User: Which surface of the target, a maleate cis-trans isomerase family protein from Burkholderiaceae, does this nanobody cover?

Target: MEYSYIEGFPEMRYQAYKRLGVLVPATNTTVEADFQRNLVPGVSIHSARLTIADGELSSATLDGMNSVLTNAVRDLAAAHVDAIAYGCTSGSFYKGPGWDEAVMKLIREIAGVPAVATSPSVVSALRASGAKRLCVVTPYPTDLNARLRMYLENAGFEVAVILGDQRSAARGHRAVNDQDPAEIAAFAIRNWTGDADALFCSCTAWRAMDAIPEIRAATGKPVITSNQATIWASMRLLAPSAAA

Starting nanobody: QVQLQESGGGTVQPGGSLKLSCSAAPEKYIAMLGAGWFRQAPGQEREFVAGIELSGGSTYYADSVKGRFTISRDNAMNAVYLQMNSVKAEDTAVYYCAAEFLVLLSRSQEAYLYWGQGTQVTVSS

Predicted complex (target, then binder):
Amino acid sequence: MEYSYIEGFPEMRYQAYKRLGVLVPATNTTVEADFQRNLVPGVSIHSARLTIADGELSSATLDGMNSVLTNAVRDLAAAHVDAIAYGCTSGSFYKGPGWDEAVMKLIREIAGVPAVATSPSVVSALRASGAKRLCVVTPYPTDLNARLRMYLENAGFEVAVILGDQRSAARGHRAVNDQDPAEIAAFAIRNWTGDADALFCSCTAWRAMDAIPEIRAATGKPVITSNQATIWASMRLLAPSAAA
Amino acid sequence: QVQLQESGGGTVQPGGSLKLSCSAAPEKYIAMLGAGWFRQAPGQEREFVAGIELSGGSTYYADSVKGRFTISRDNAMNAVYLQMNSVKAEDTAVYYCAAEFLVLLSRSQEAYLYWGQGTQVTVSS
């Protein structure tokens, strides 16, 4: 291999690349893998994990996760990251309008760097794709899906369908992390309505990015996932300015 | 850092043809998830011209250029081209190459992370 410890430790100036801090729910094993495989050159990721109780997602478990947010952001700030991504969809939408901005504002205040969060990143990616009428699939229980519907409708989208995959919705975080992308694709395709103009696969723990090619081949429409949108928004924060 | 560079601009007579090229450094990123051409005439906003996605090679065109322009890429995936045929005066603009990252099937400039400096195309008799 061309990479070795001696060869793989180049004398790079820190100005030659950017560091992205990523806040990851402690039980989530998908965000870091998806980010690592999809970074533009010259970007590295550095994660801080947010302790979360295992089991079915709820407002209470998300409140618990967000109670350690300040300390996790401080850990990332100590690494001198250039931007921070909050890598949880439900953690950024569950409290209703304005919560997503409150999360990003807190991150910016503590760390002094730009921040993105998954839910507003999804809104931006859906808008960039031209979407107005959505099919939405999730691994969430019904109550969390209802909150997601309201979040998307408040952002100006029509939600034609939103469905949780019951094979993972009640089984705890490991089942969501472990769900086969082929099963995610099949669930999305089965629930696709032909009059929608995009499909959104929600949840940063779901291995939905690997499902994108199969879903898009079947629907012919844009497919947006939580991790895809978060990575896209993060790289936009770190990208050089466009030529004037 | 990904750098895009356009070439092939210049002056062409109405009804003529011109081929624009776009390359990237490092070359492996020219068509990451998709590439596109945009153009901007004086006093106008930048508008989508054509796009091509990495998987499947699907192409998209603005209505104003459909049937006259063709976007393509070579097999080595190190260049993207815009073949401009039957050009009209209204095709006069600065043409920008752009690379899309992770968001596909988009005609919106917001989906494109990397941009070239632009190359002038002037259609004049």

Expert: A patch of helices and loops bordered by strands, much of it near the target's C-terminus. All structures and binding effects here are computed, and none is measured. Numbering is sequential along each chain, with no antibody scheme. Every edit is in the nanobody, and each variant is compared with the template, the best design so far.

User: Is the variant with F101V and V103I, in CDR3, an upgrade or a downgrade?

Expert: A predicted upgrade, and it becomes the template. The starting design has no reliable placement. Now V101 grazes target N38 and V40, while I103 rests against target A125, I224 and W232. Isoleucine plausibly suits that hydrophobic patch, but neither edit is tested alone.

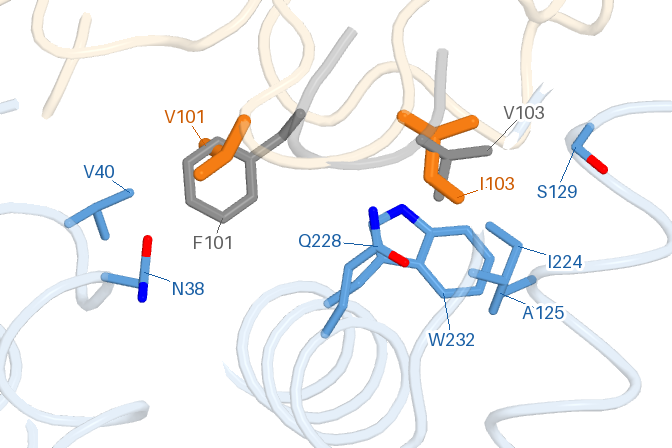
F101V and V103I near target V40, A125, I224 and W232, with old side chains gray, new ones orange and target residues blue. These views use one predicted model apiece and draw its polar contacts as dashes; the discussion ignores those that don't recur across predictions.

User: Do L105D and L113Q compromise binding relative to the template?

Expert: Yes, they are predicted to. In CDR3, L105 lies against target K221 and L113 against target W232, M235 and R236; the variant has no dependable pose. Polar replacements probably serve these nonpolar contacts poorly.

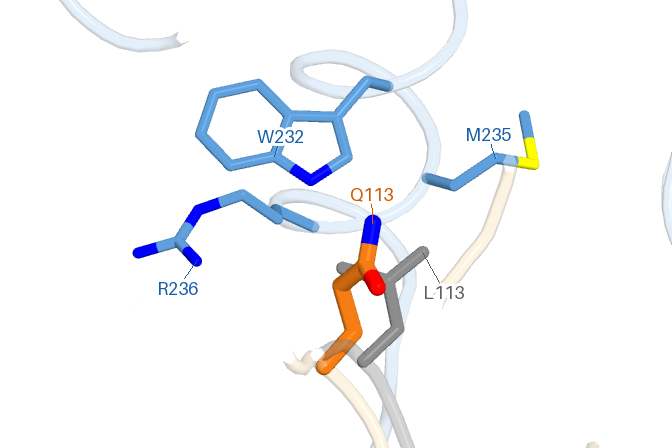
L113Q beside target W232, M235 and R236.

User: Do Y29L, L102P and S106D improve binding, or are they a liability?

Expert: A large liability in the prediction, leaving the pose uncertain. Y29 in CDR1 has no consistent contact to lose. L102 nestles against target Q228, I231 and W232, with a backbone hydrogen bond to Q228, and S106 hydrogen-bonds to the backbone of target A128. Proline lacks a backbone NH and could disrupt the Q228 bond, though the edits aren't separated here.

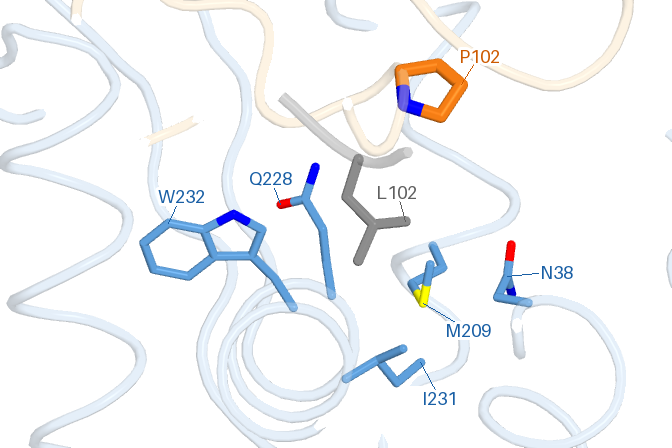
L102P, laid onto the template's pose, near target Q228, I231 and W232.

User: Does S106D alone reduce binding?

Expert: Yes, predicted binding falls, and the pose is again unreliable. Serine's hydroxyl can donate a hydrogen bond to the backbone of target A128. Charged aspartate cannot, which may explain the loss.

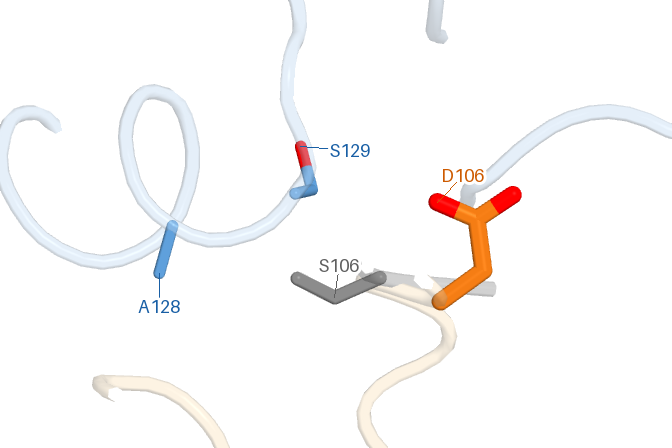
S106D, laid onto the template's pose, beside target A128 and S129.

User: Is Y114H an upgrade or a downgrade?

Expert: A large predicted downgrade. Y114 in CDR3 only brushes target V40, yet histidine leaves no trustworthy pose. So light a contact doesn't explain the drop; perhaps the larger, more hydrophobic ring supports the loop.

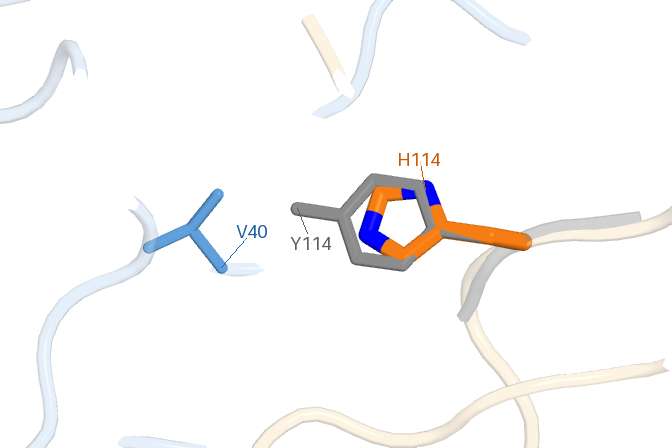
Y114H near target V40.

User: Do Y29E and Y114F compromise binding?

Expert: No, the variant roughly matches the template in the prediction, so the template stays. The pose shifts, E29 makes no lasting contact, like the tyrosine before it, and F114 loses the light touch on target V40. The tyrosine hydroxyl at 114 seems dispensable, at least in this pairing.

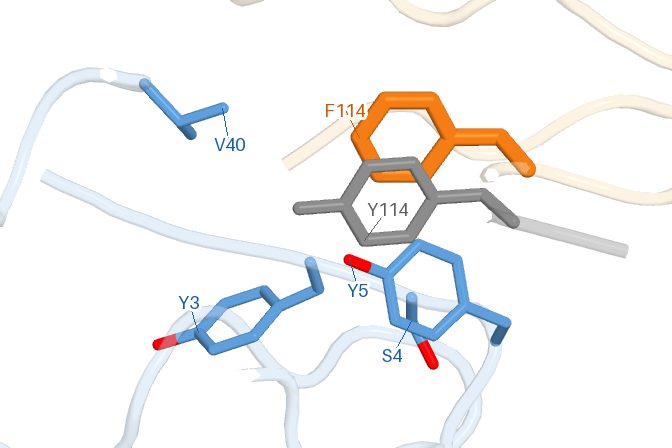
Y114F with target Y3, S4, Y5 and V40.

User: Does Y29I improve binding, or is it a liability?

Expert: It improves predicted binding and joins the template. Where tyrosine has no stable partner, isoleucine settles against target V40 and P41, a nonpolar loop surface that likely suits it. The pose shifts, at the cost of nanobody L104's contact with target R216 and nanobody E110's backbone bond to target R236.

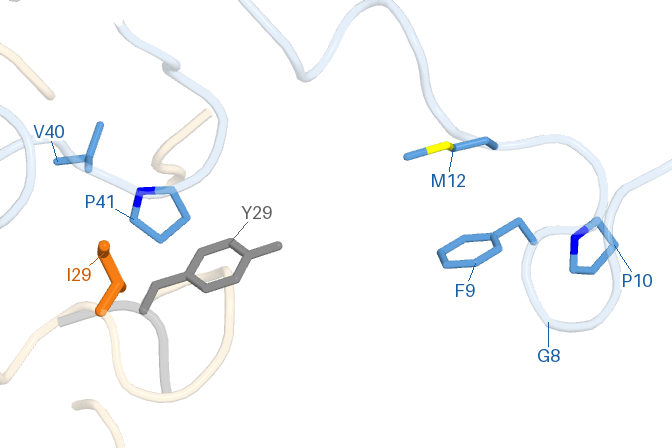
Y29I near target F9, P10, V40 and P41.

User: Do E53A, L102H and S108G reduce binding?

Expert: Yes, sharply in the prediction, and no convincing pose remains. E53 in CDR2 forms a salt bridge with target R216, which alanine cannot make. Histidine puts a polar ring where L102 meets target Q228, I231 and W232, and glycine may loosen CDR3 where S108 skims target A128. Any of these could contribute.

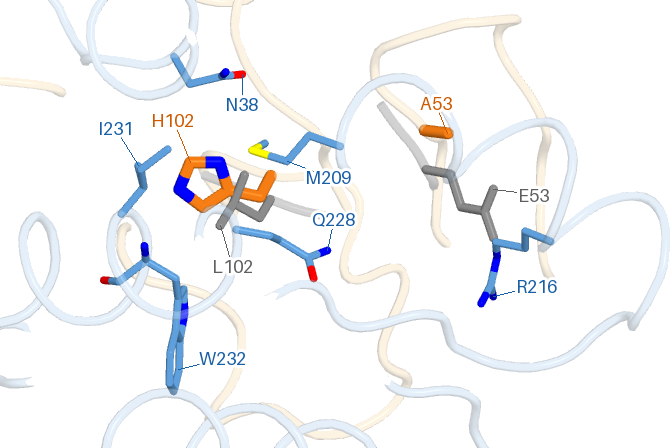
L102H and E53A with target R216, Q228, I231 and W232.

User: Is the variant with L33E and I103P an upgrade or a downgrade?

Expert: A steep predicted downgrade, with no reliable pose. L33 in CDR1 lightly touches target V40, an unpromising neighbor for a charge. I103 makes a backbone hydrogen bond to target Q228, which proline could remove or distort.

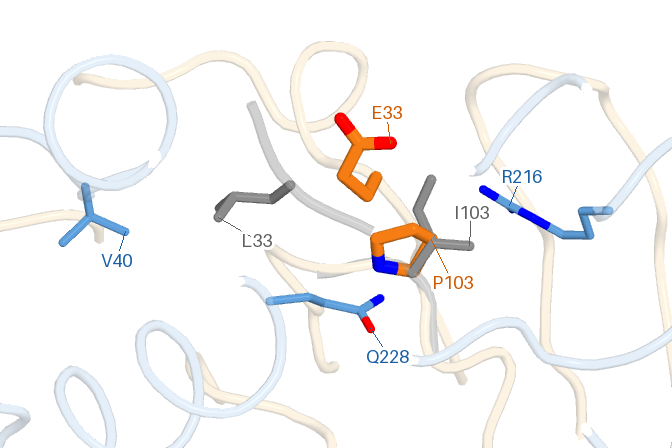
I103P and L33E with target V40, R216 and Q228.

User: Do L102A and L113V compromise binding?

Expert: No, they are a predicted improvement, and both enter the template. A102 gives up leucine's contacts with target I231 and W232 but stays against target Q228 and makes a backbone bond to it. V113 keeps target M235 and R236 while releasing W232. Nanobody Q1 gains a hydrogen bond to the backbone of target L238, L104 reaches target Q228 and S108 rests on target A128, though L105 leaves target P222. Smaller nonpolar side chains may let CDR3 seat better.

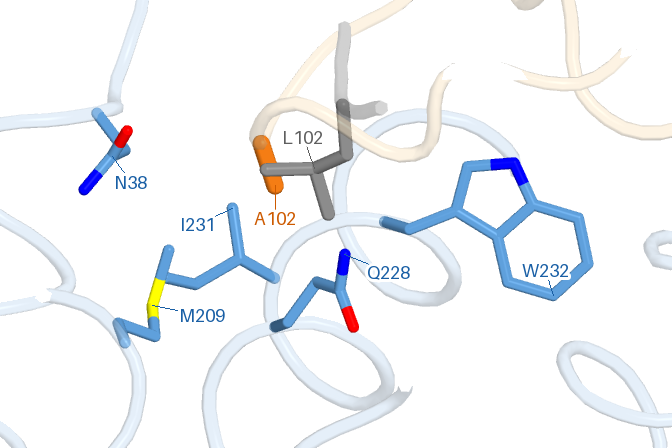
L102A near target Q228, I231 and W232.

User: Do S55K and L104P improve binding, or are they a liability?

Expert: A major predicted liability. Position 55 in CDR2 has no regular contact either way. L104 lies against target Q228 and W232, whereas proline only grazes target R216 and Q228. Despite some new contacts elsewhere, nanobody Q1 loses its bond to target L238 and I29 leaves target V40.

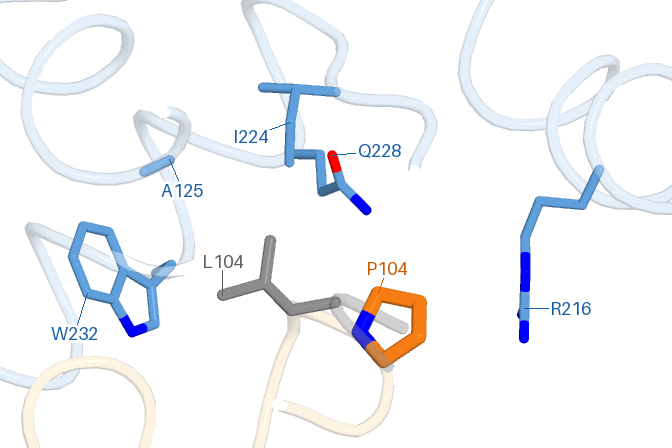
L104P with target R216, Q228 and W232.

User: Do A31S, S55K and S58K reduce binding?

Expert: No, predicted binding rises, and all three join the template. None of these CDR1 and CDR2 positions touches the target consistently, before or after, so direct contacts don't explain the gain. Elsewhere, nanobody Q1 meets target K18, A102 meets target W232, and E27 takes over target P41 as P26 and I29 let go. S55K is evidently tolerable in this company.

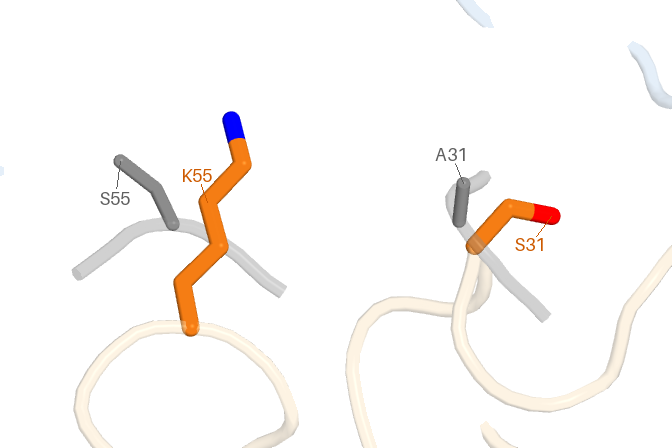
S55K and A31S, with no target residue close enough to draw.

User: Is the variant with A35M, L104P and S108N an upgrade or a downgrade?

Expert: A predicted downgrade. Position 35 in CDR1 stays without a steady partner. In a shifted pose, P104 lies against target P222 and I224, where leucine only brushes target R216. N108 still touches target A128 but lacks serine's hydrogen bond to its backbone, and the template's recent gains at nanobody Q1, E27 and A102 disappear.

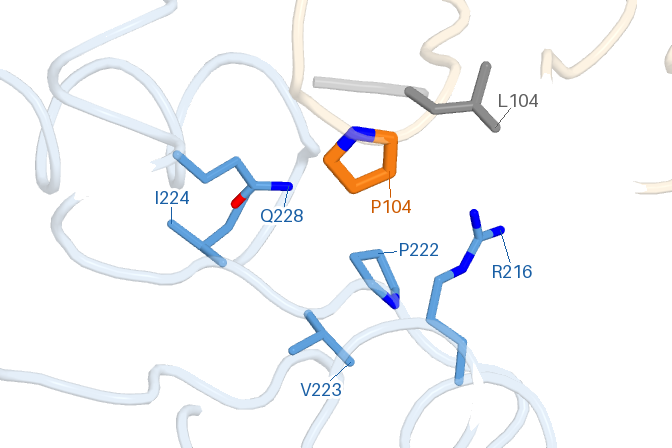
L104P with target R216, P222 and I224.

User: Does L104P by itself compromise binding?

Expert: Yes, severely in the prediction. Its own contacts change little, from brushing target R216 to brushing R216 and Q228. But nanobody L105 loses target P222, A111 loses its backbone bond to target W232 as E110 gains one, and V2 leaves target V40. Proline's constrained backbone probably reshapes CDR3 and displaces its neighbors.

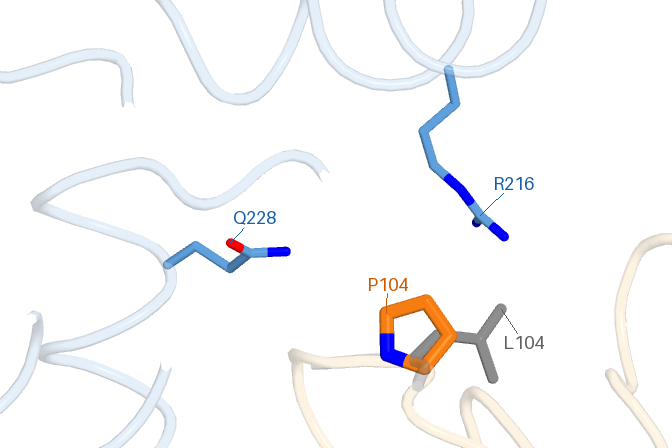
L104P near target R216 and Q228.

User: Do L104P and S108N together improve binding, or are they a liability?

Expert: A large predicted liability. P104 sits more firmly against target R216 than leucine does, but N108 trades the hydrogen bond to target A128 for simple contact, and nanobody L105 loses target A128, S129 and P222. Proline alone does comparable damage, so asparagine's share is unclear.

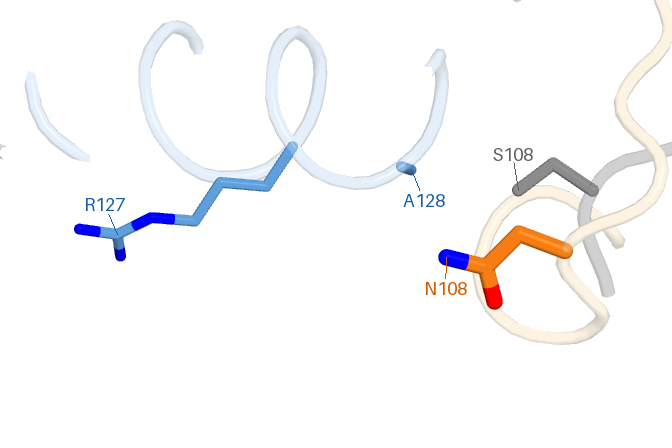
S108N beside target R127 and A128.

User: Do G34S, L104P and S108N reduce binding?

Expert: Yes, greatly in the prediction. Position 34 in CDR1 makes no lasting contact either way. P104 again leans on target R216, and N108 again lacks the bond to target A128. Nanobody S106 picks up such a bond, but I103 loses target Q228 and L105 loses A128, consistent with a distorted loop.

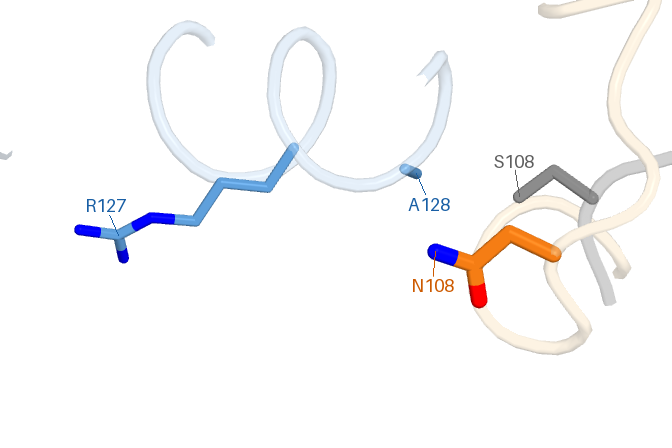
S108N near target R127 and A128.

User: Is the variant with K28S, I30R and L104P an upgrade or a downgrade?

Expert: A large predicted downgrade. Positions 28 and 30 in CDR1 have no stable contacts before or after. P104 skims target V223, I224 and Q228 in place of R216, and nanobody L105 loses target A128 and S129. Nanobody K58 also nears target R216, bringing like charges together, though proline could account for the drop by itself.

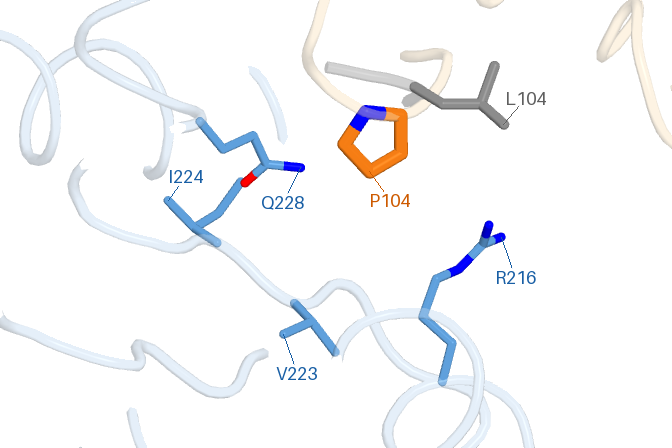
L104P with target R216, V223, I224 and Q228.

User: Which design is best overall?

Expert: The template carrying Y29I, A31S, S55K, S58K, F101V, L102A, V103I and L113V. It is predicted to bind far better than the start, with a confidently modelled interface.

Final nanobody: QVQLQESGGGTVQPGGSLKLSCSAAPEKIISMLGAGWFRQAPGQEREFVAGIELKGGKTYYADSVKGRFTISRDNAMNAVYLQMNSVKAEDTAVYYCAAEVAILLSRSQEAYVYWGQGTQVTVSS

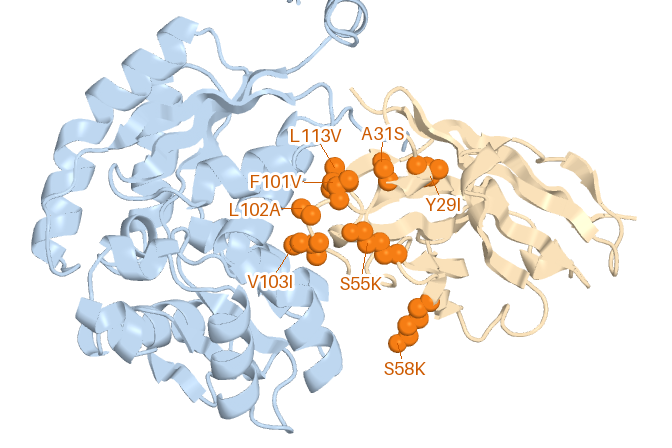
The final complex, with the target pale blue, the nanobody pale orange and side chains that differ from the start as orange spheres.

User: What does this target want from a binder?

Expert: The predictions favor a CDR3 that lays small and medium aliphatic side chains across the target's helices: V101 on target V40 and M235, A102 on I231 and W232, I103 on A125, Q228 and W232, L105 on A128, S129 and P222, and V113 on M235 and R236. Hydrogen bonds hold the loop, from the backbones of nanobody A102 and A111 to target Q228 and W232, and from S108 to the backbone of target A128.

At the rim, the models favor an acidic residue at nanobody 53 facing target R216, and tyrosine, or possibly phenylalanine, at 114, where tyrosine meets target V40 and A239. Nanobody Q1 and R46 bond to the backbones of target L238 and A243. Isoleucine at 29 helps when introduced, although its contacts don't persist.

The clearest things to avoid are proline at nanobody 104, aspartate at 106 and histidine at 114, each predicted to weaken binding alone. Proline at 102 or 103, histidine at 102 and polar replacements at 105 and 113 also look unfavorable, though they appear only alongside other edits.